Target, a RelE family toxin of a type II toxin-antitoxin system from Roseobacteraceae: MKFEILFRSAAMKQFQALSKTDQRLVAAKIDKLGEDASPAGSKKLKGHDSLWRIRSGSLRVVYLQPDSEGRIFILKIGNRGRIYRNL

Starting binder, a nanobody (VHH): QVQLAETGGGLVQPGGARTLSCAASESILRFLFLGWYRQAPGKPRELVAEIIKRIGTNYGDSLKGRFTISRDNAANTVNLQMNNLAPEDTALYYCNADTHGADRYYDYWGQGTQVTVSS

The two are predicted to dock like this:
Amino acid sequence: MKFEILFRSAAMKQFQALSKTDQRLVAAKIDKLGEDASPAGSKKLKGHDSLWRIRSGSLRVVYLQPDSEGRIFILKIGNRGRIYRNL
Amino acid sequence: QVQLAETGGGLVQPGGARTLSCAASESILRFLFLGWYRQAPGKPRELVAEIIKRIGTNYGDSLKGRFTISRDNAANTVNLQMNNLAPEDTALYYCNADTHGADRYYDYWGQGTQVTVSS
Repeated sequence: MKFEILFRSAAMKQFQALSKTDQRLVAAKIDKLGEDASPAGSKKLKGHDSLWRIRSGSLRVVYLQPDSEGRIFILKIGNRGRIYRNL
Repeated sequence: QVQLAETGGGLVQPGGARTLSCAASESILRFLFLGWYRQAPGKPRELVAEIIKRIGTNYGDSLKGRFTISRDNAANTVNLQMNNLAPEDTALYYCNADTHGADRYYDYWGQGTQVTVSS
């Protein structure tokens, strides 16, 4: 296990509000982040040094690249039309 | 071909407590979701509690605080501690695990263990 995954409270609420089907898809993607912080299909967000996202269908998971302690913070989960607000 | 076997069910008095245990035929560390559902007669099956790999725990509505899910990695079991039981908790309790294969999810269910809270 390379990285510890931590959720900000807003991201946890967003995850819990997903359908079970979407939770399964997102959980599989987040589990892979624990082994590879820049998986295939990931993208660095412009204007942000450490802010990245992965996709799961229409959903996006916005996260920070690992800190010096090997922790990946999940910041937001949602549809692309709203998720980049307030970044 | 994962097999899940529940134990710990039975008759309980109101206000009582009970621990359910689910033994798995494969390592529980491999599952994305691992936990408990319940179904009372005439009602849909509902989530009780689950552990989500690397993410945390999720509880059914109004069950957090009374019910606690945990893993025992040495025993390879997932356990459900139930406190302050009431007649509305009477149900068949199922162990559930799922994982992601190549391009699809596989889910596994135990046969269930009955918990009956006397009225």

The site is mostly helical and runs from target M12 to E35, joined by strand residues I5 and F7 and loop residues M1 and F3. It offers a hydrophobic patch around F7, M12 and F15, positive charge at K20 and R24, and negative charge at D31 and E35. The nanobody meets it with all three CDRs. Numbering is sequential along each chain and follows no antibody scheme.

Every structure and every effect on binding here is computed, a model's judgment of the interface with no measurement behind it. Each step makes one or more substitutions in the parent sequence, meaning the best design so far, and is compared with it.

The first step, L32P in CDR1, comes out far behind in the prediction. The leucine rests against target A28 and D31, whereas with proline the model cannot place the binder reliably. Proline restricts the backbone and has no amide hydrogen, so it may distort the loop as well as remove the leucine's contacts.

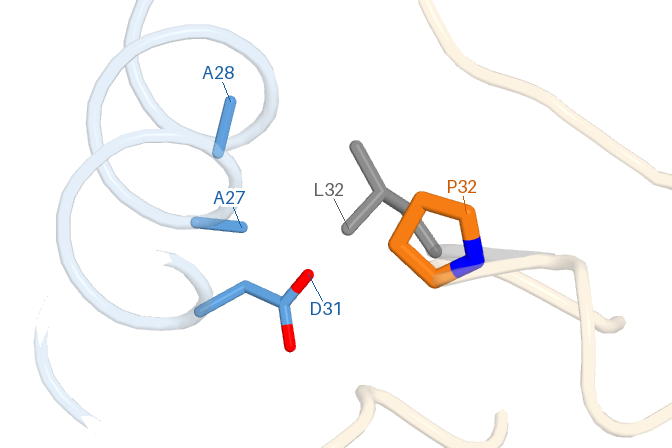
L32P laid onto the parent's pose near target A27, A28 and D31, with the old side chain gray, the new one orange and target residues blue. Throughout, dashed lines are the polar contacts of just the one model drawn; only those that persist from model to model count as bonds in the text.

N58Q in CDR2 comes out ahead in the prediction. The asparagine only grazes target Q16 and Q23, while glutamine lies against Q16 and hydrogen-bonds to Q23. One extra methylene apparently brings the same amide group within reach of a partner. Q58 enters the parent sequence.

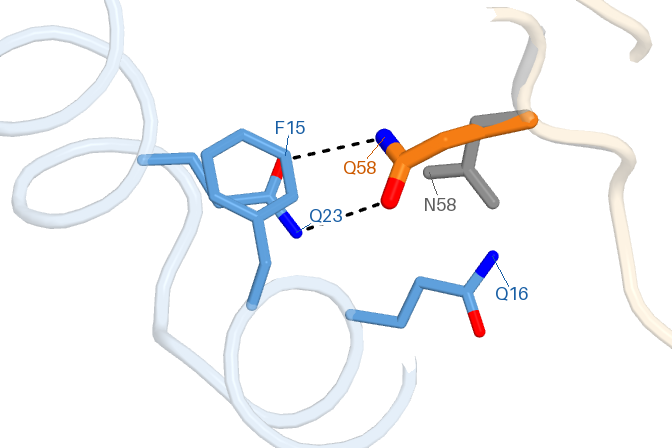
N58Q with target F15, Q16 and Q23.

I55V+Y105F also moves ahead in the prediction. In CDR2, valine keeps the isoleucine's contacts with target F7, M12 and F15 but gives up A27 and I30. In CDR3, the tyrosine at this point leans on target R24, while phenylalanine covers R24, L25 and A28. A ring without a hydroxyl may settle better on that largely nonpolar surface, although the gain cannot be assigned to either substitution. Both are carried forward.

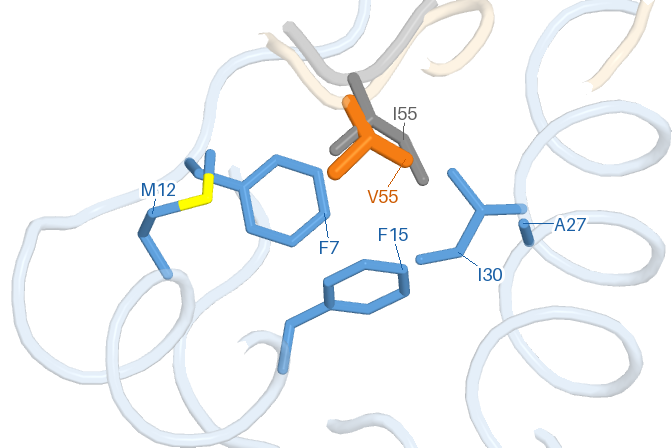
I55V with target F7, M12, F15, A27 and I30.

With V55K+F105Y, the prediction falls far behind. No dependable pose emerges to replace the valine's contacts with target F7, M12 and F15 or the ring's with R24, L25 and A28. Earlier designs docked with Y105, so suspicion falls on the lysine, which would bring a charge into a hydrophobic patch. It is not tested alone, however.

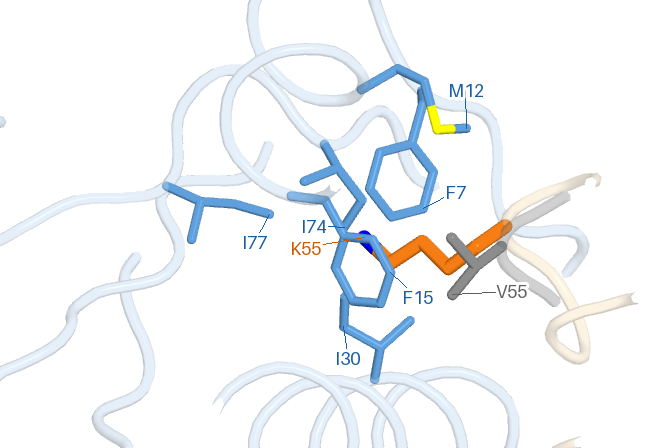
V55K laid onto the parent's pose, among target F7, M12, F15, I30, I74 and I77.

T57Y+Q58L in CDR2 comes out behind in the prediction. The threonine just brushes target Q16, and tyrosine finds no lasting contact. Leucine at 58 still meets Q16 but cannot hydrogen-bond to Q23. Losing that bond is a plausible cost, though the tyrosine may contribute too.

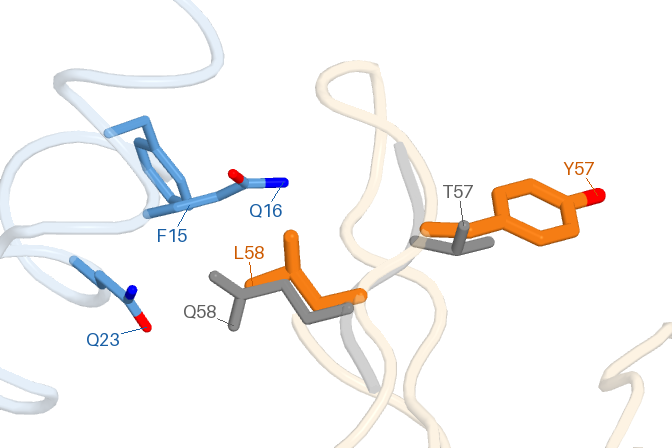
T57Y+Q58L with target F15, Q16 and Q23.

The prediction puts K53W, also in CDR2, far behind. The lysine lies along target D31 and forms a salt bridge with it, while the tryptophan variant has no trustworthy pose. A bulky, neutral ring seems a poor replacement for a flexible cation beside this carboxylate.

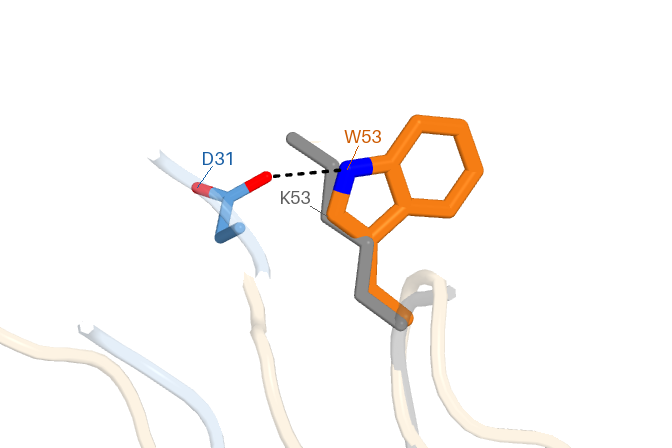
K53W with target D31.

Next door, R54Y lands behind in the prediction. The arginine forms salt bridges with target D31 and E35, hydrogen-bonds to the backbone of F3 and D31, and presses against I5, D31 and G34. Tyrosine touches I5, F7 and D31 and hydrogen-bonds to D31, but the salt bridges disappear, and binder K53 no longer lies snugly against D31. The ring probably replaces only part of what the guanidinium group supplies.

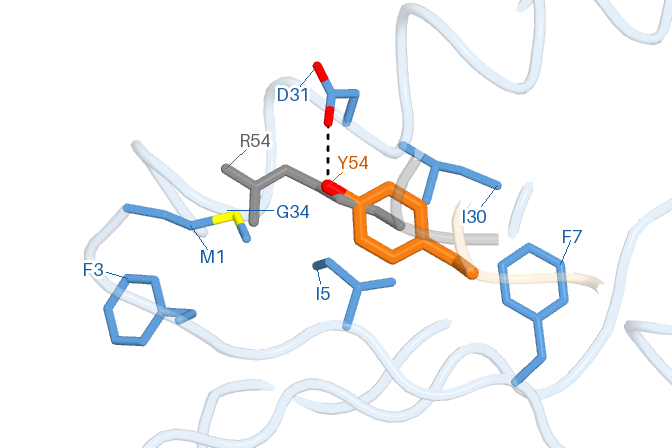
R54Y with target M1, F3, I5, F7, I30, D31 and G34.

K53R comes out about level in the prediction. Arginine keeps the salt bridge to target D31, though without the lysine's close packing. Taken with the tryptophan result, this suggests that positive charge matters more here than which basic residue provides it. The parent sequence retains K53.

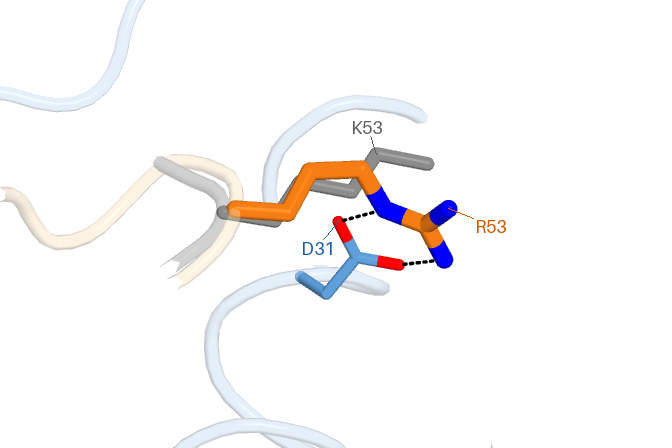
K53R with target D31.

D98T in CDR3 comes out ahead in the prediction. The aspartate forms a salt bridge with target R24, which threonine hardly reaches, and binder Q58 also loses its contact with target Q16. These losses do not explain the gain, but they show that a modelled salt bridge is not always worth keeping. T98 joins the parent sequence.

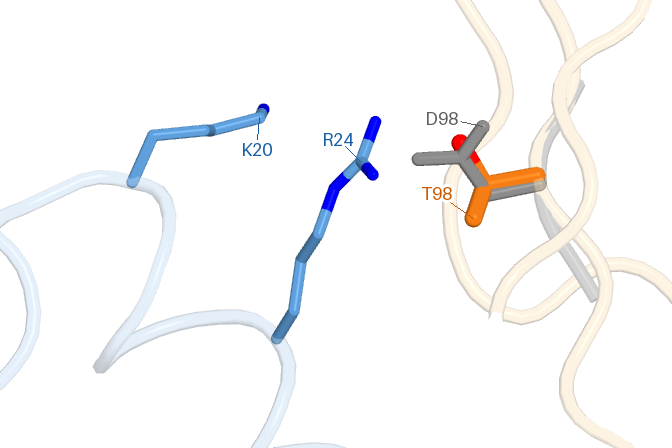
D98T with target K20 and R24.

L32M+R54E drops far behind in the prediction. The leucine now sits on target A27 and A28, and methionine keeps both while adding D31. Glutamate at 54 still touches I5 and D31, but it loses the arginine's salt bridges and backbone hydrogen bonds and puts a negative charge beside D31. Repulsion is a likely cause, although this pair cannot reveal the methionine's own effect.

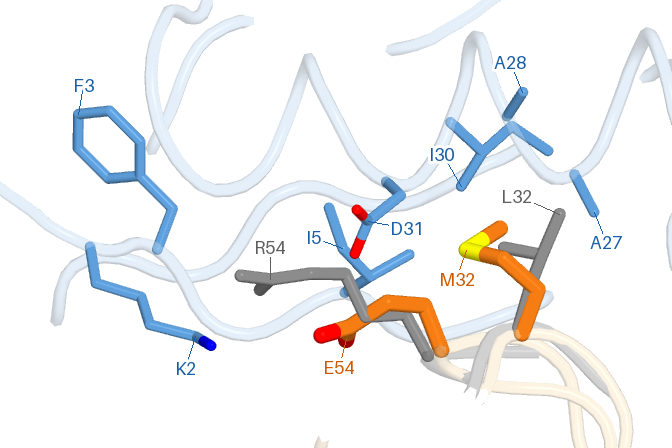
L32M+R54E with target F3, I5, A27, A28, I30 and D31.

For L32H+E50Q, the predicted result is again far behind. Histidine trades the leucine's contacts with target A27 and A28 for contact and a hydrogen bond with D31. In CDR2, glutamine gives up the salt bridge from E50 to target K20 and only skims Q23. Binder F33 also loses touch with K20, while binder Q58 regains Q16. Either the lost nonpolar contact or the lost charge pair could be responsible.

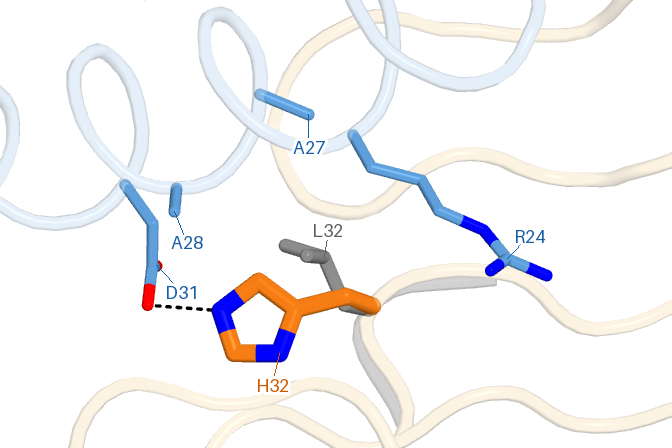
L32H with target R24, A27, A28 and D31.

I52L in CDR2 finishes far behind in the prediction. Both isomers lie against target F15, so the contacts offer no explanation. Isoleucine branches at its beta carbon and leucine one carbon farther out, which may change the fit or the local backbone.

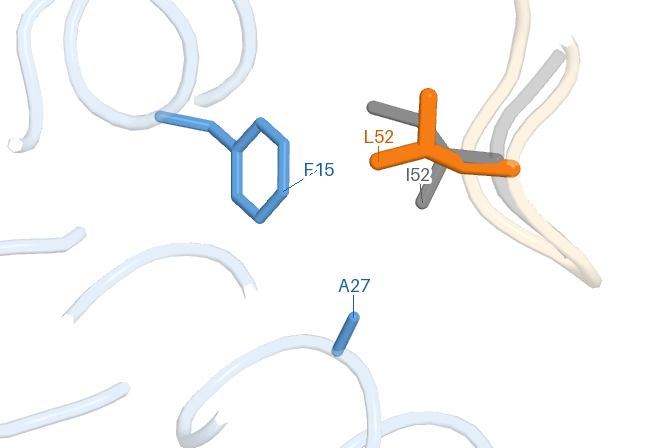
I52L with target F15 and A27.

R54D comes out far behind in the prediction. Of the arginine's network with target F3, I5, D31, G34 and E35, aspartate keeps only the contact with I5, and its carboxylate sits near that of D31. This isolates an acid at 54 and supports a simple reading: removing the positive charge is costly, and reversing it is costlier.

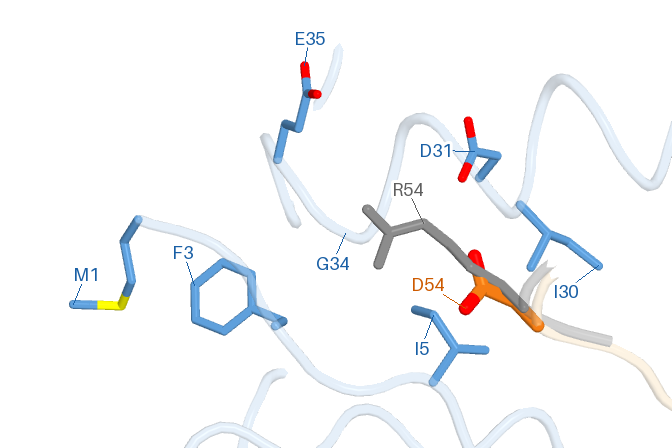
R54D with target F3, I5, D31, G34 and E35.

G101Y in CDR3 leaves the prediction essentially unchanged. Neither glycine nor tyrosine makes a persistent contact with the target, so the added ring seems to have nothing to work against. The parent sequence keeps its glycine.

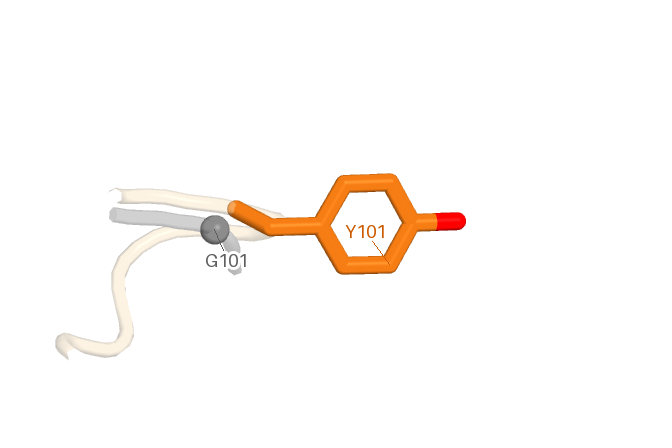
G101Y, with no target residue close enough to be drawn.

The prediction places F105H far behind. Phenylalanine spans target R24, L25 and A28, but histidine meets only R24. The smaller, more polar ring presumably covers the nonpolar side of this helix less well than a six-membered ring does.

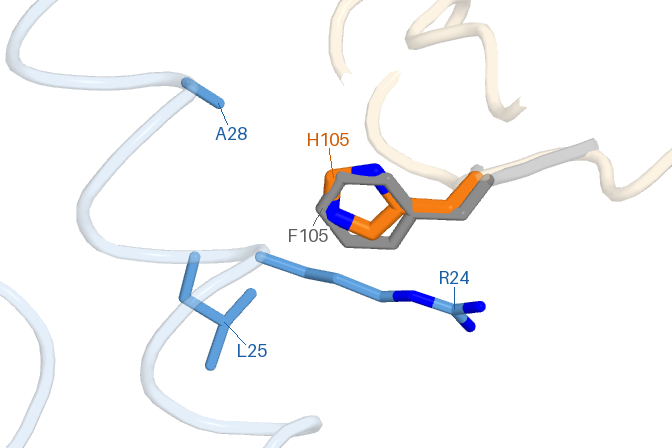
F105H with target R24, L25 and A28.

I52M likewise ends up far behind in the prediction. Methionine touches target F15 just as isoleucine does, so again the contacts do not account for the result. Since leucine and methionine are both hydrophobic and neither is beta-branched, the position appears to depend on shape as well as hydrophobicity.

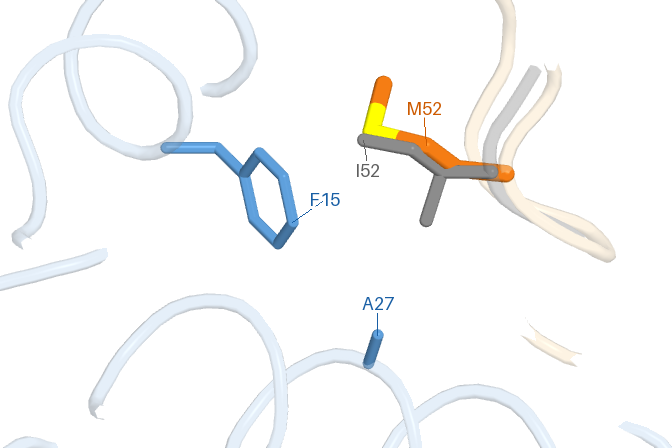
I52M with target F15 and A27.

T57S runs roughly even with the parent sequence in the prediction. Threonine and serine each make only glancing contact with target Q16, so the methyl group seems to add little. T57 stays.

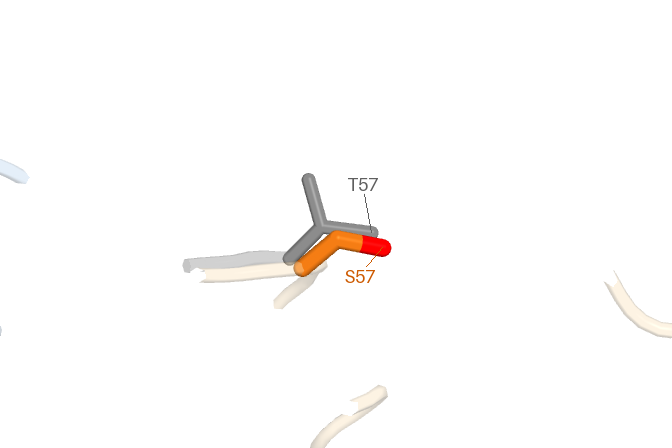
T57S, with no target residue close enough to be drawn.

T98I+R104D in CDR3 comes out behind in the prediction. Isoleucine rests against target R24, which the threonine scarcely reaches, and neither arginine nor aspartate at 104 holds a contact with the target. The contacts do not explain the decline, and either substitution could be the cause.

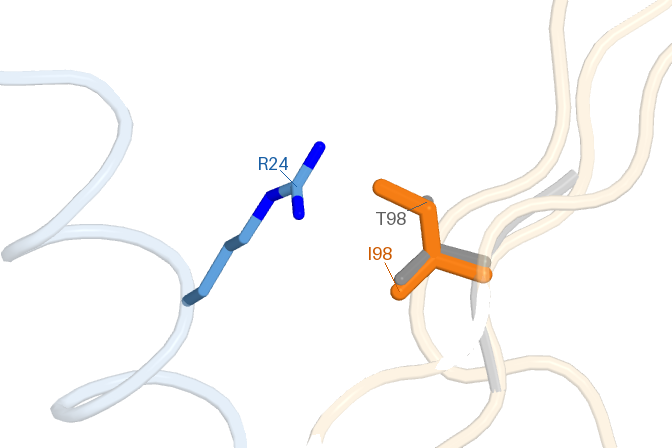
T98I with target R24.

The best design overall carries I55V+N58Q+D98T+Y105F and comes out far ahead of the starting nanobody in the prediction: QVQLAETGGGLVQPGGARTLSCAASESILRFLFLGWYRQAPGKPRELVAEIIKRVGTQYGDSLKGRFTISRDNAANTVNLQMNNLAPEDTALYYCNATTHGADRFYDYWGQGTQVTVSS

Its interface is modelled with confidence. It includes a hydrogen bond from binder framework residue Y37 to target K20, and a salt bridge from binder D107 to target R24, which therefore has an acidic partner even without D98.

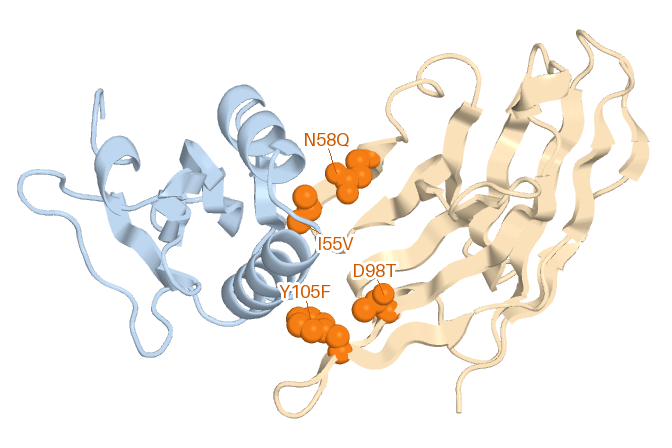
The whole final complex, with the target pale blue, the binder pale orange and the side chains that differ from the start as orange spheres.

For this target, the predictions favor positive charge facing D31 and E35: lysine or arginine at binder position 53, and arginine at 54, where it also reaches the target backbone. Over the target's F7, M12 and F15 patch they favor compact, beta-branched hydrophobic residues, with isoleucine at 52 and valine at 55. They also favor glutamine at 58 to reach target Q23, threonine over aspartate at 98, and phenylalanine at 105 across target R24, L25 and A28, although V55 and F105 earn their place only as a pair.

The best model also keeps binder L32, F33 and H100 against the target helix spanning K20 to A28, and binder E50 paired with target K20. Binder positions 57 and 101 appear to contribute little. The predictions argue against an acid or tyrosine at 54, tryptophan at 53, leucine or methionine at 52, proline at 32 and histidine at 105. With less certainty, because the evidence comes from paired substitutions, they also discourage a charge at 55, a polar residue at 32, and removal of the acid at 50 or the amide at 58.